Designing a minibinder against a GIY-YIG domain protein

The target is a GIY-YIG domain-containing protein from Bacillota, and the sequence used here may be a single domain of it. The binding site combines a helical face, where nonpolar side chains lie among basic and polar ones, with a neighboring patch of strand and loop.

Target sequence: MPELLRNPSAEIPYTKGFYVYILRCQDDSLYTGWTTNLRHRFHQHAIGKGARYTRARRPLELYYFESHADKQAAMRREYQIKQLSRSEKLKLKYRSEDV

Starting design, an 88-residue minibinder: PSLEELDREAFALYKYIISRQNELKERMRAQGYSEEEVEEIIDGGSASESFEELFEKGVISREEHEELMGVFARLARVVAAFMRKAAQ

Here is the predicted structure of the unmutated complex.
């Protein structure tokens, strides 16, 4: 589904910030990273210029993202999310909708 | 180890990574990279992605890359231990 890889949600911010995100890849695995420019980073992954992990596994969608106040907060959260089980990662998306 | 000790260790590892990023910015500048390239590669996203790109560009050696990947592995273990203890 090339369109999914290149057309993230309309809610994705255009402004620079400190964003932690999860990609869903074609092998159904989840990749966690952080970036200052979410749209640019997602595009990089989609064209094969992202992480070695995602170059080996084609990203299909930007599954989840959250914003943070600074680089260090984003880095801490990135590593926290990396330690979550798959089920816990998937639940992150719905937690914000229920508050 | 206590939650406080684990948090201090994670913080120290984050500071080490940032210190290495600052060193690599200077190395990139000395090699002729533009400020835009330096900022995008070093400060634009995940440090592991940055170091992978720098290795591919030849800015860091294989040995440096492997050492940095080891730091990320240690950070992951410390954060995992923190989260397990915090859930008790």
């Amino acid at each position: 589904m090339p369109e999914l890889l290149r057309n993230p949600s309309a809610e994705i911010p255009y402004t620079k910030g400190f964003y932690v995100y999860i990609l869903r890849c074609q092998d159904d695995s989840l990749y966690t990273g952080w970036t200052t420019n979410l749209r640019h980073r997602f595009h990089q992954h989609a064209i094969g210029k992202g992480a070695r992990y995602t170059r080996a596994r084609r990203p299909l969608e930007l599954y989840y993202f959250e914003s943070h106040a600074d680089k260090q907060a984003a880095m801490r959260r990135e590593y926290q999310i990396k330690q979550l089980s798959r089920s816990e990662k998937l639940k992150l998306k719905y937690r914000s909708e229920d508050v | 180890p206590s939650l406080e000790e684990l948090d201090r260790e994670a913080f120290a590892l984050y500071k080490y990574i940032i210190s290495r990023q600052n060193e690599l910015k200077e190395r990139m500048r000395a090699q002729g990279y533009s400020e835009e390239e330096v900022e995008e590669i070093i400060d634009g996203g995940s440090a592991s992605e940055s170091f992978e790109e720098l290795f591919e560009k030849g800015v860091i050696s294989r040995e440096e890359h492997e050492e940095l990947m080891g730091v990320f592995a240690r950070l992951a273990r410390v954060v995992a231990a923190f989260m397990r203890k915090a859930a008790q």

Binder helix 1 lies along target Lys71, Gln72, Met75 and Arg76, while helix 4 meets target Tyr79, Gln80 and Gln83. The loop between binder helices 2 and 3 runs beside the strand patch. All structures and outcomes here are computed predictions, not measurements. Every mutation is in the binder, and each variant is made from the running best, initially the starting design.

1. G44S with S46F gives a large predicted loss. In the starting loop, the backbone of binder Gly44 hydrogen-bonds to target Thr35 and Arg41, and binder Ser46 bonds to target Glu78. A phenyl ring cannot replace serine's hydrogen bond and may crowd the loop. However, the variant cannot be placed reliably on the target, so its new contacts are unknown.

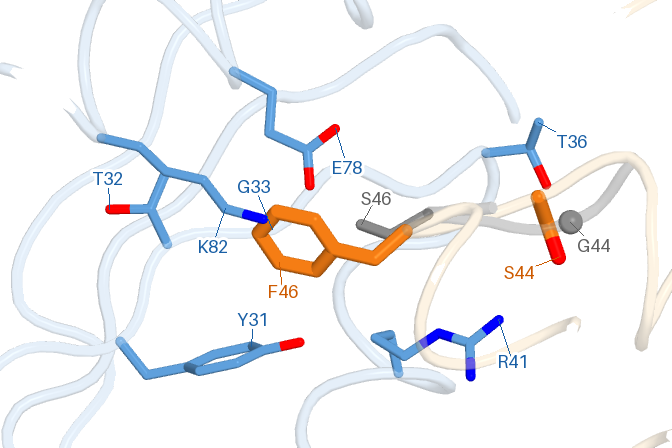
G44S and S46F laid onto the earlier pose near target Tyr31, Arg41 and Glu78, with old side chains gray, new ones orange and target residues blue. Here and below, any dashes link polar atoms that lie close in one sampled model; the text follows the consensus of the predictions, so the two can differ.

2. F11N with F72A makes a far better predicted binder. Binder Phe11 rests against target Gln72, whereas Asn11 hydrogen-bonds to both Gln72 and Arg76, suggesting that an amide suits this polar spot. Binder position 72 only grazes target Tyr79 before and after. Helix 1 also adds packing against target Gln72 and Met75. Either mutation could contribute, and both enter the running best.

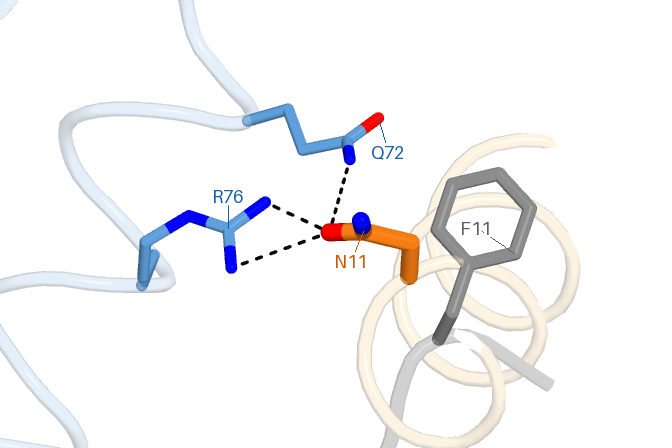
F11N with target Gln72 and Arg76.

3. D7L with K15R leaves predicted binding about the same. Binder Asp7 forms a salt bridge with target Arg76, which Leu7 scarcely reaches, and neither lysine nor arginine at binder position 15 makes much contact with target Gln72. The bridge may be worth little, or new helix 3 contacts with target Ala51 and Arg52 may offset its loss. Neither mutation is kept.

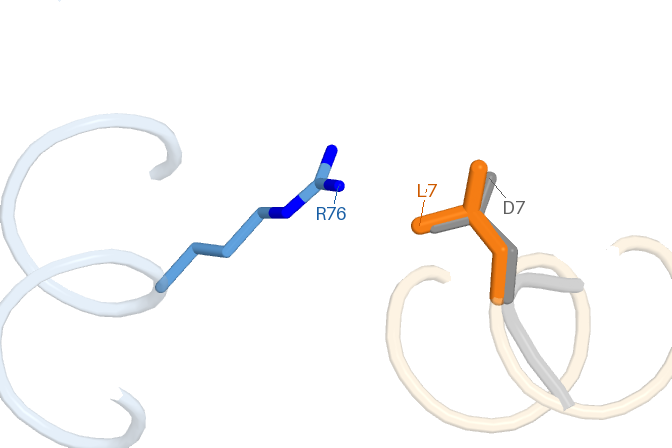
D7L beside target Arg76.

4. E40R with L75K is computed to be strongly unfavorable. Binder Glu40 hydrogen-bonds to target His40 and pairs with target Arg41, but Arg40 only brushes target Gln44. Binder Lys75 largely gives up leucine's packing against target Tyr79. Both mutations bring positive charge toward an already basic surface, a plausible reason for the result, and the pair is dropped.

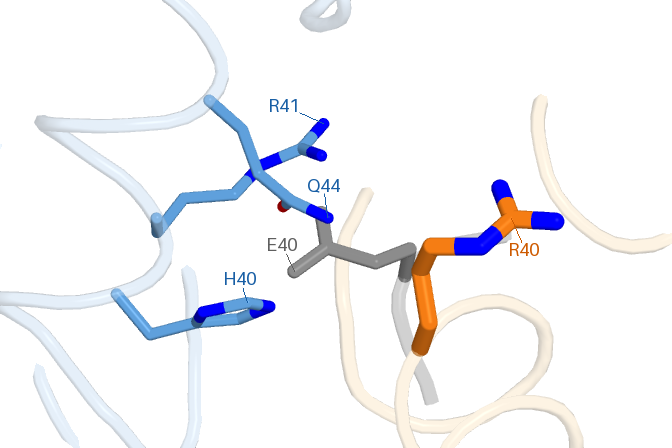
E40R with target His40, Arg41 and Gln44.

5. D43K with G45Y yields a far poorer predicted binder. In the running best, binder Asp43 lies against target Trp34 and forms a salt bridge with target Lys71, while binder Gly45 bonds to Trp34 backbone to backbone. The variant has no dependable modelled pose. Charge repulsion at position 43 and a bulky ring at position 45 are both possible causes.

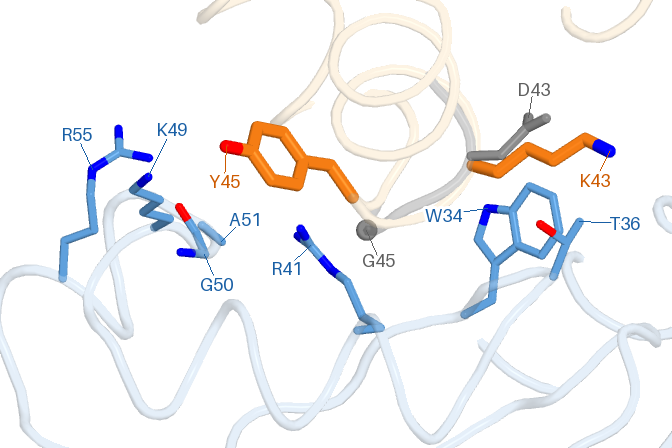
D43K and G45Y laid onto the earlier pose, near target Trp34, Thr36 and Arg41.

6. D43H with E49P brings a large predicted loss. Histidine removes the negative charge facing target Lys71. Proline removes the binder Glu49 side chain, which lies against target Tyr31 and hydrogen-bonds to it, and may also distort helix 3. These explanations rest on the old contacts, because the variant's placement is uncertain.

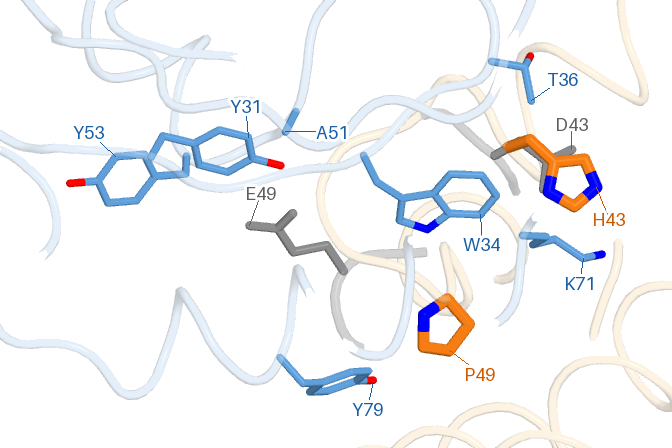
D43H and E49P with target Tyr31, Trp34 and Lys71.

7. E40R with E49R is computed to be highly unfavorable. The two binder glutamates engage target His40, Arg41 and Tyr31, whereas neither arginine holds a consistent contact, and the binder adopts a different pose. Two reversals from negative to positive charge probably fit poorly with this basic site. The running best remains variant 2.

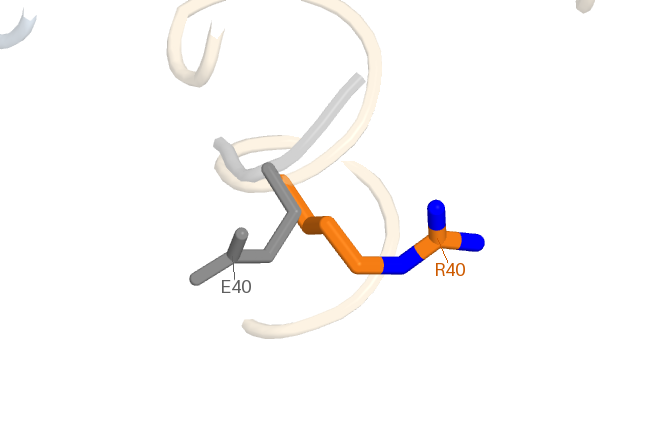
E40R, with the old binder laid onto the new pose and no target residue near enough to draw.

8. Y14V with G44S gives a predicted gain. Binder Val14 keeps tyrosine's contacts with target Gln72, Met75 and Arg76, though not with Tyr79. Binder Ser44 trades glycine's backbone bond to target Arg41 for packing against it and a hydrogen bond to target Thr35. Helix 1 gains some packing, although binder Asn11 loses its bond to target Gln72. Both mutations are carried forward. Since Ser44 is accommodated here, S46F becomes the likelier cause of the loss in variant 1.

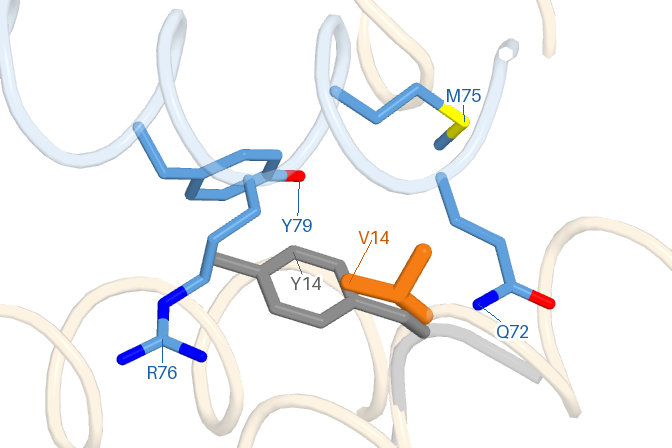
Y14V with target Gln72, Met75, Arg76 and Tyr79.

9. D7L with L75M is computed to be roughly neutral. The salt bridge from binder Asp7 to target Arg76 again disappears without a net cost, which suggests that it is dispensable. Binder Met75 keeps the packing against target Tyr79 and also reaches Arg76, so another flexible nonpolar side chain seems acceptable here. The running best is unchanged.

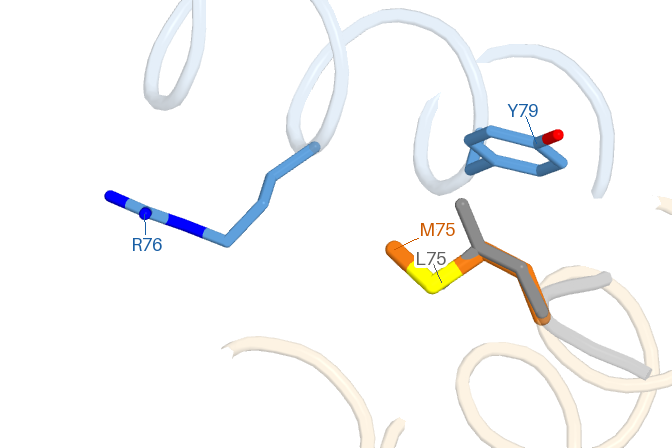
L75M beside target Arg76 and Tyr79.

10. V14L with E40D produces a better predicted binder. Binder Leu14 touches the same target residues as valine, Gln72, Met75 and Arg76, but leucine generally suits a helix better. Binder Asp40 retains the negative charge and the hydrogen bond to target His40, and adds one to target Gln44. Binder Asn11 also regains its bond to target Gln72. The contributions cannot be separated, and both mutations join the running best.

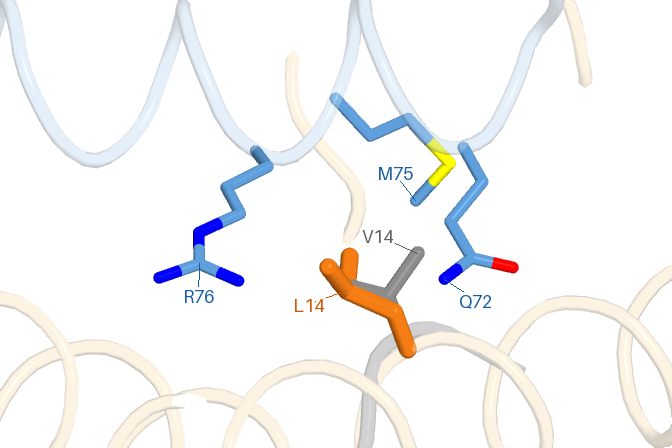
V14L with target Gln72, Met75 and Arg76.

11. Q21R with E52A results in a predicted loss. Binder Gln21 hydrogen-bonds to target Lys71, whereas Arg21 only skims target Trp34 and Met75. Arginine cannot accept a hydrogen bond from lysine and carries the same charge. Binder position 52 has no consistent contact in either form, so Q21R is the likelier cause, although E52A also removes a negative charge. Neither is kept.

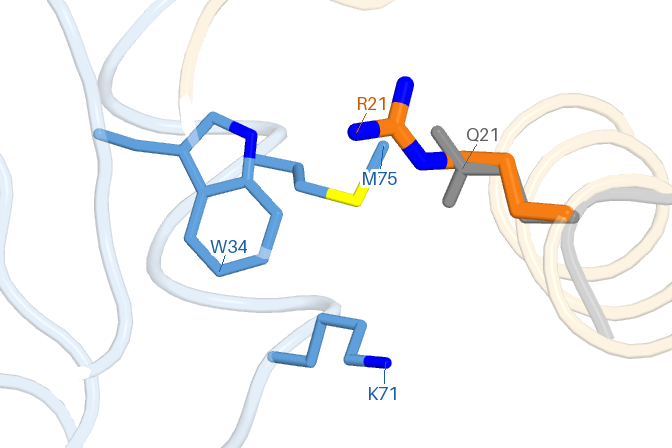
Q21R among target Trp34, Lys71 and Met75.

12. D43W with E56Q is computed to be unfavorable. Binder Trp43 preserves the packing against target Trp34 and Thr36 and the backbone bond to Thr36, but merely rests against target Lys71 where aspartate forms a salt bridge. Binder Gln56 likewise loses glutamate's bridge to target Arg52. Packing apparently does not make up for the missing charge pairs, and the variant is set aside.

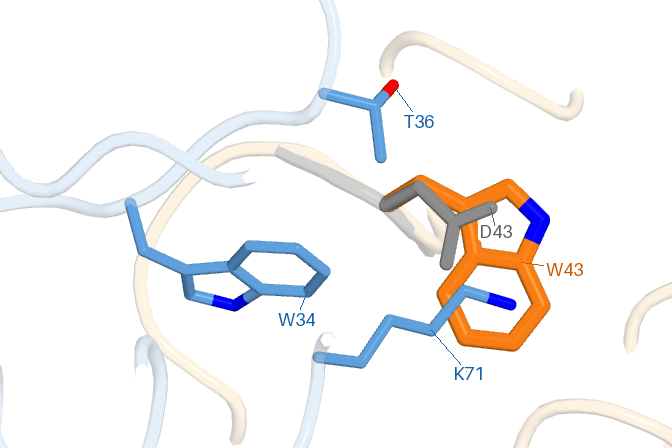
D43W with target Trp34, Thr36 and Lys71.

13. I42D with L75F makes a much poorer predicted binder. Binder Asp42 gains a salt bridge to target Lys71, which isoleucine hardly contacts, and binder Phe75 meets target Arg76 as well as Tyr79. These local gains do not explain the result. Next door, however, binder Asp43 leaves target Trp34 and Thr36 for Thr35 and Arg41, so a rearranged loop may cost more than the new contacts supply.

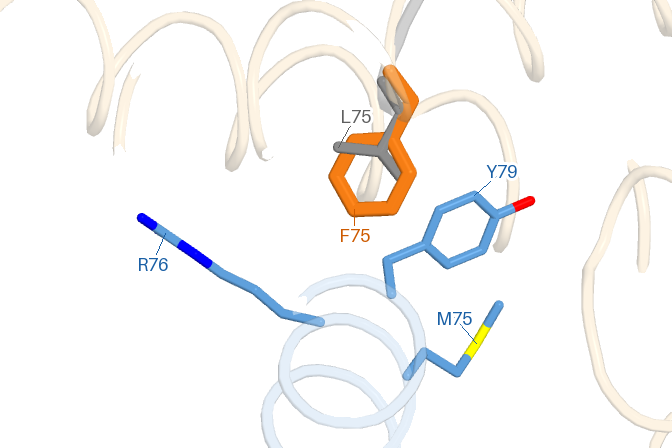
L75F with target Met75, Arg76 and Tyr79.

14. A10I with G45V makes little difference to predicted binding. Binder Ile10 packs against target Arg76, which alanine only grazes. Binder Val45 loses glycine's backbone-to-backbone bond with target Trp34, but keeps another hydrogen bond to that residue and adds packing against target Arg41. Gains and losses may cancel, and glycine does not appear essential here. The running best stays as it is.

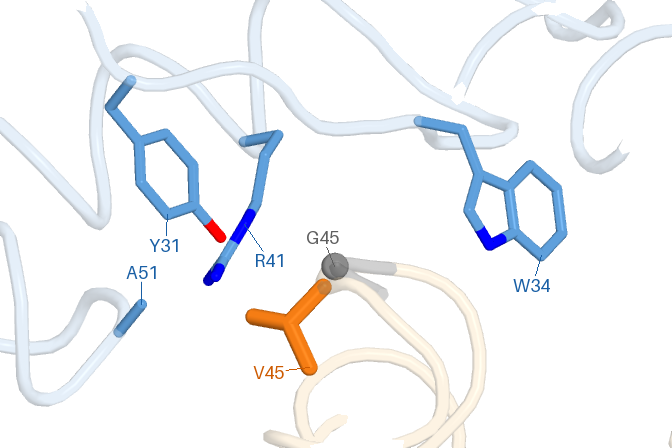
G45V near target Tyr31, Trp34, Arg41 and Ala51.

15. D43T with E49L leads to a predicted loss. Binder Thr43 still touches target Trp34, but lacks the salt bridge to Lys71 and the contacts with Thr36. Binder Leu49 cannot hydrogen-bond to target Tyr31 through its side chain and makes only glancing contact. Lost polar interactions at either position could account for the result, and neither mutation is retained.

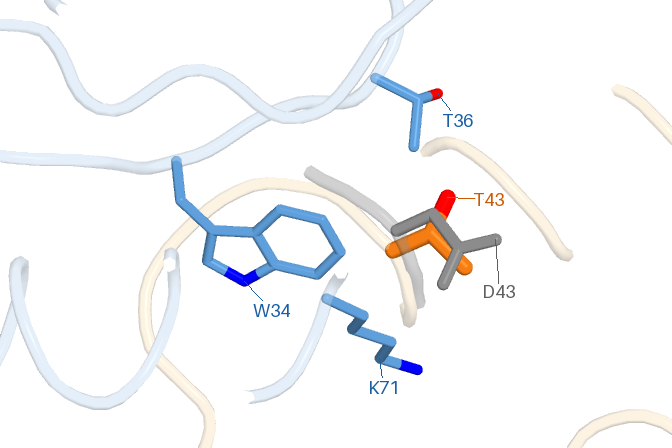
D43T beside target Trp34, Thr36 and Lys71.

16. D40T with E49Y gives a poorer predicted binder. Binder Thr40 keeps the hydrogen bond to target Gln44 but loses the one to His40. Binder Tyr49 lies against target Tyr31 without glutamate's hydrogen bond. Each mutation removes an acid and a hydrogen bond, suggesting that contact alone is not enough in this region. Both are dropped.

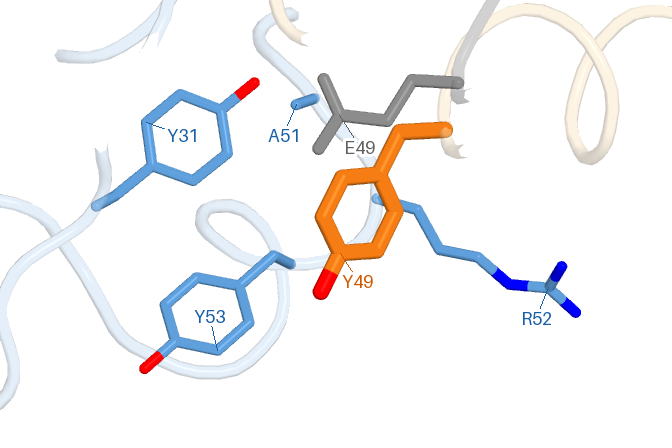
E49Y with target Tyr31, Ala51, Arg52 and Tyr53.

17. D7E with V79I brings no clear predicted change. Binder Glu7 keeps aspartate's charge but not its salt bridge to target Arg76, in line with the earlier tolerance at this position. Binder Ile79 lies against target Tyr79 and Gln80 just as valine does, with no evident benefit from its extra carbon. Neither mutation is adopted.

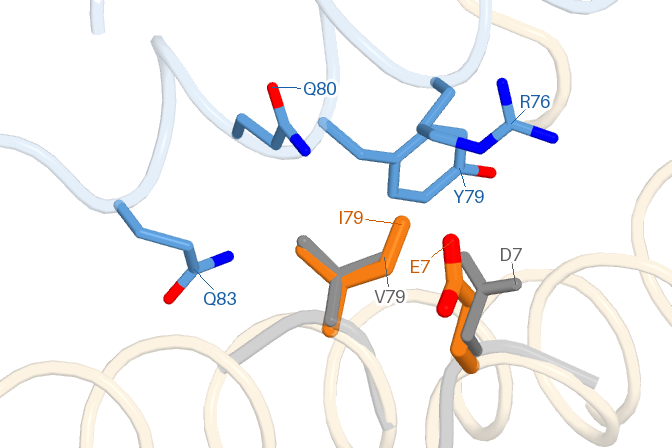
V79I and D7E with target Arg76, Tyr79, Gln80 and Gln83.

The best design overall is variant 10, which differs from the start by F11N, Y14L, E40D, G44S and F72A. It is a far better predicted binder than the starting design, and its interface is modelled with confidence.

Final sequence: PSLEELDREANALLKYIISRQNELKERMRAQGYSEEEVEDIIDSGSASESFEELFEKGVISREEHEELMGVAARLARVVAAFMRKAAQ

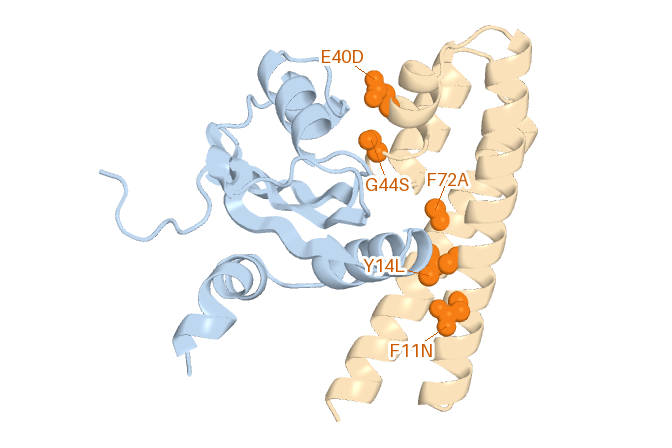
The whole final complex, with the target pale blue, the binder pale orange and side chains that differ from the start as orange spheres.

Because the mutations come in pairs, preferences at single positions are inferences. Along binder helix 1, the predictions favor Asn11 for hydrogen bonds to target Gln72 and Arg76, an aliphatic side chain such as Leu14 against target Met75, and an acceptor such as Gln21 facing target Lys71. On helix 4, they favor moderately sized nonpolar residues at binder positions 75 and 79 against target Tyr79, and alanine is sufficient at binder position 72. The salt bridge from binder Asp7 appears optional.

In and around the binder loop, the predictions favor acids with specific partners: Asp40 for target His40 and Gln44, Asp43 for target Lys71, Glu49 for target Tyr31 and perhaps Glu56 for target Arg52. They also favor small residues at binder positions 44 to 46, with the loop backbone close to target Trp34 and Thr36. The changes to avoid are those that accompany predicted losses: replacing these acids, adding positive charge at binder positions 21, 40, 43, 49 or 75, putting aromatic rings in the loop, or gaining a new contact while displacing the loop from the target's strand.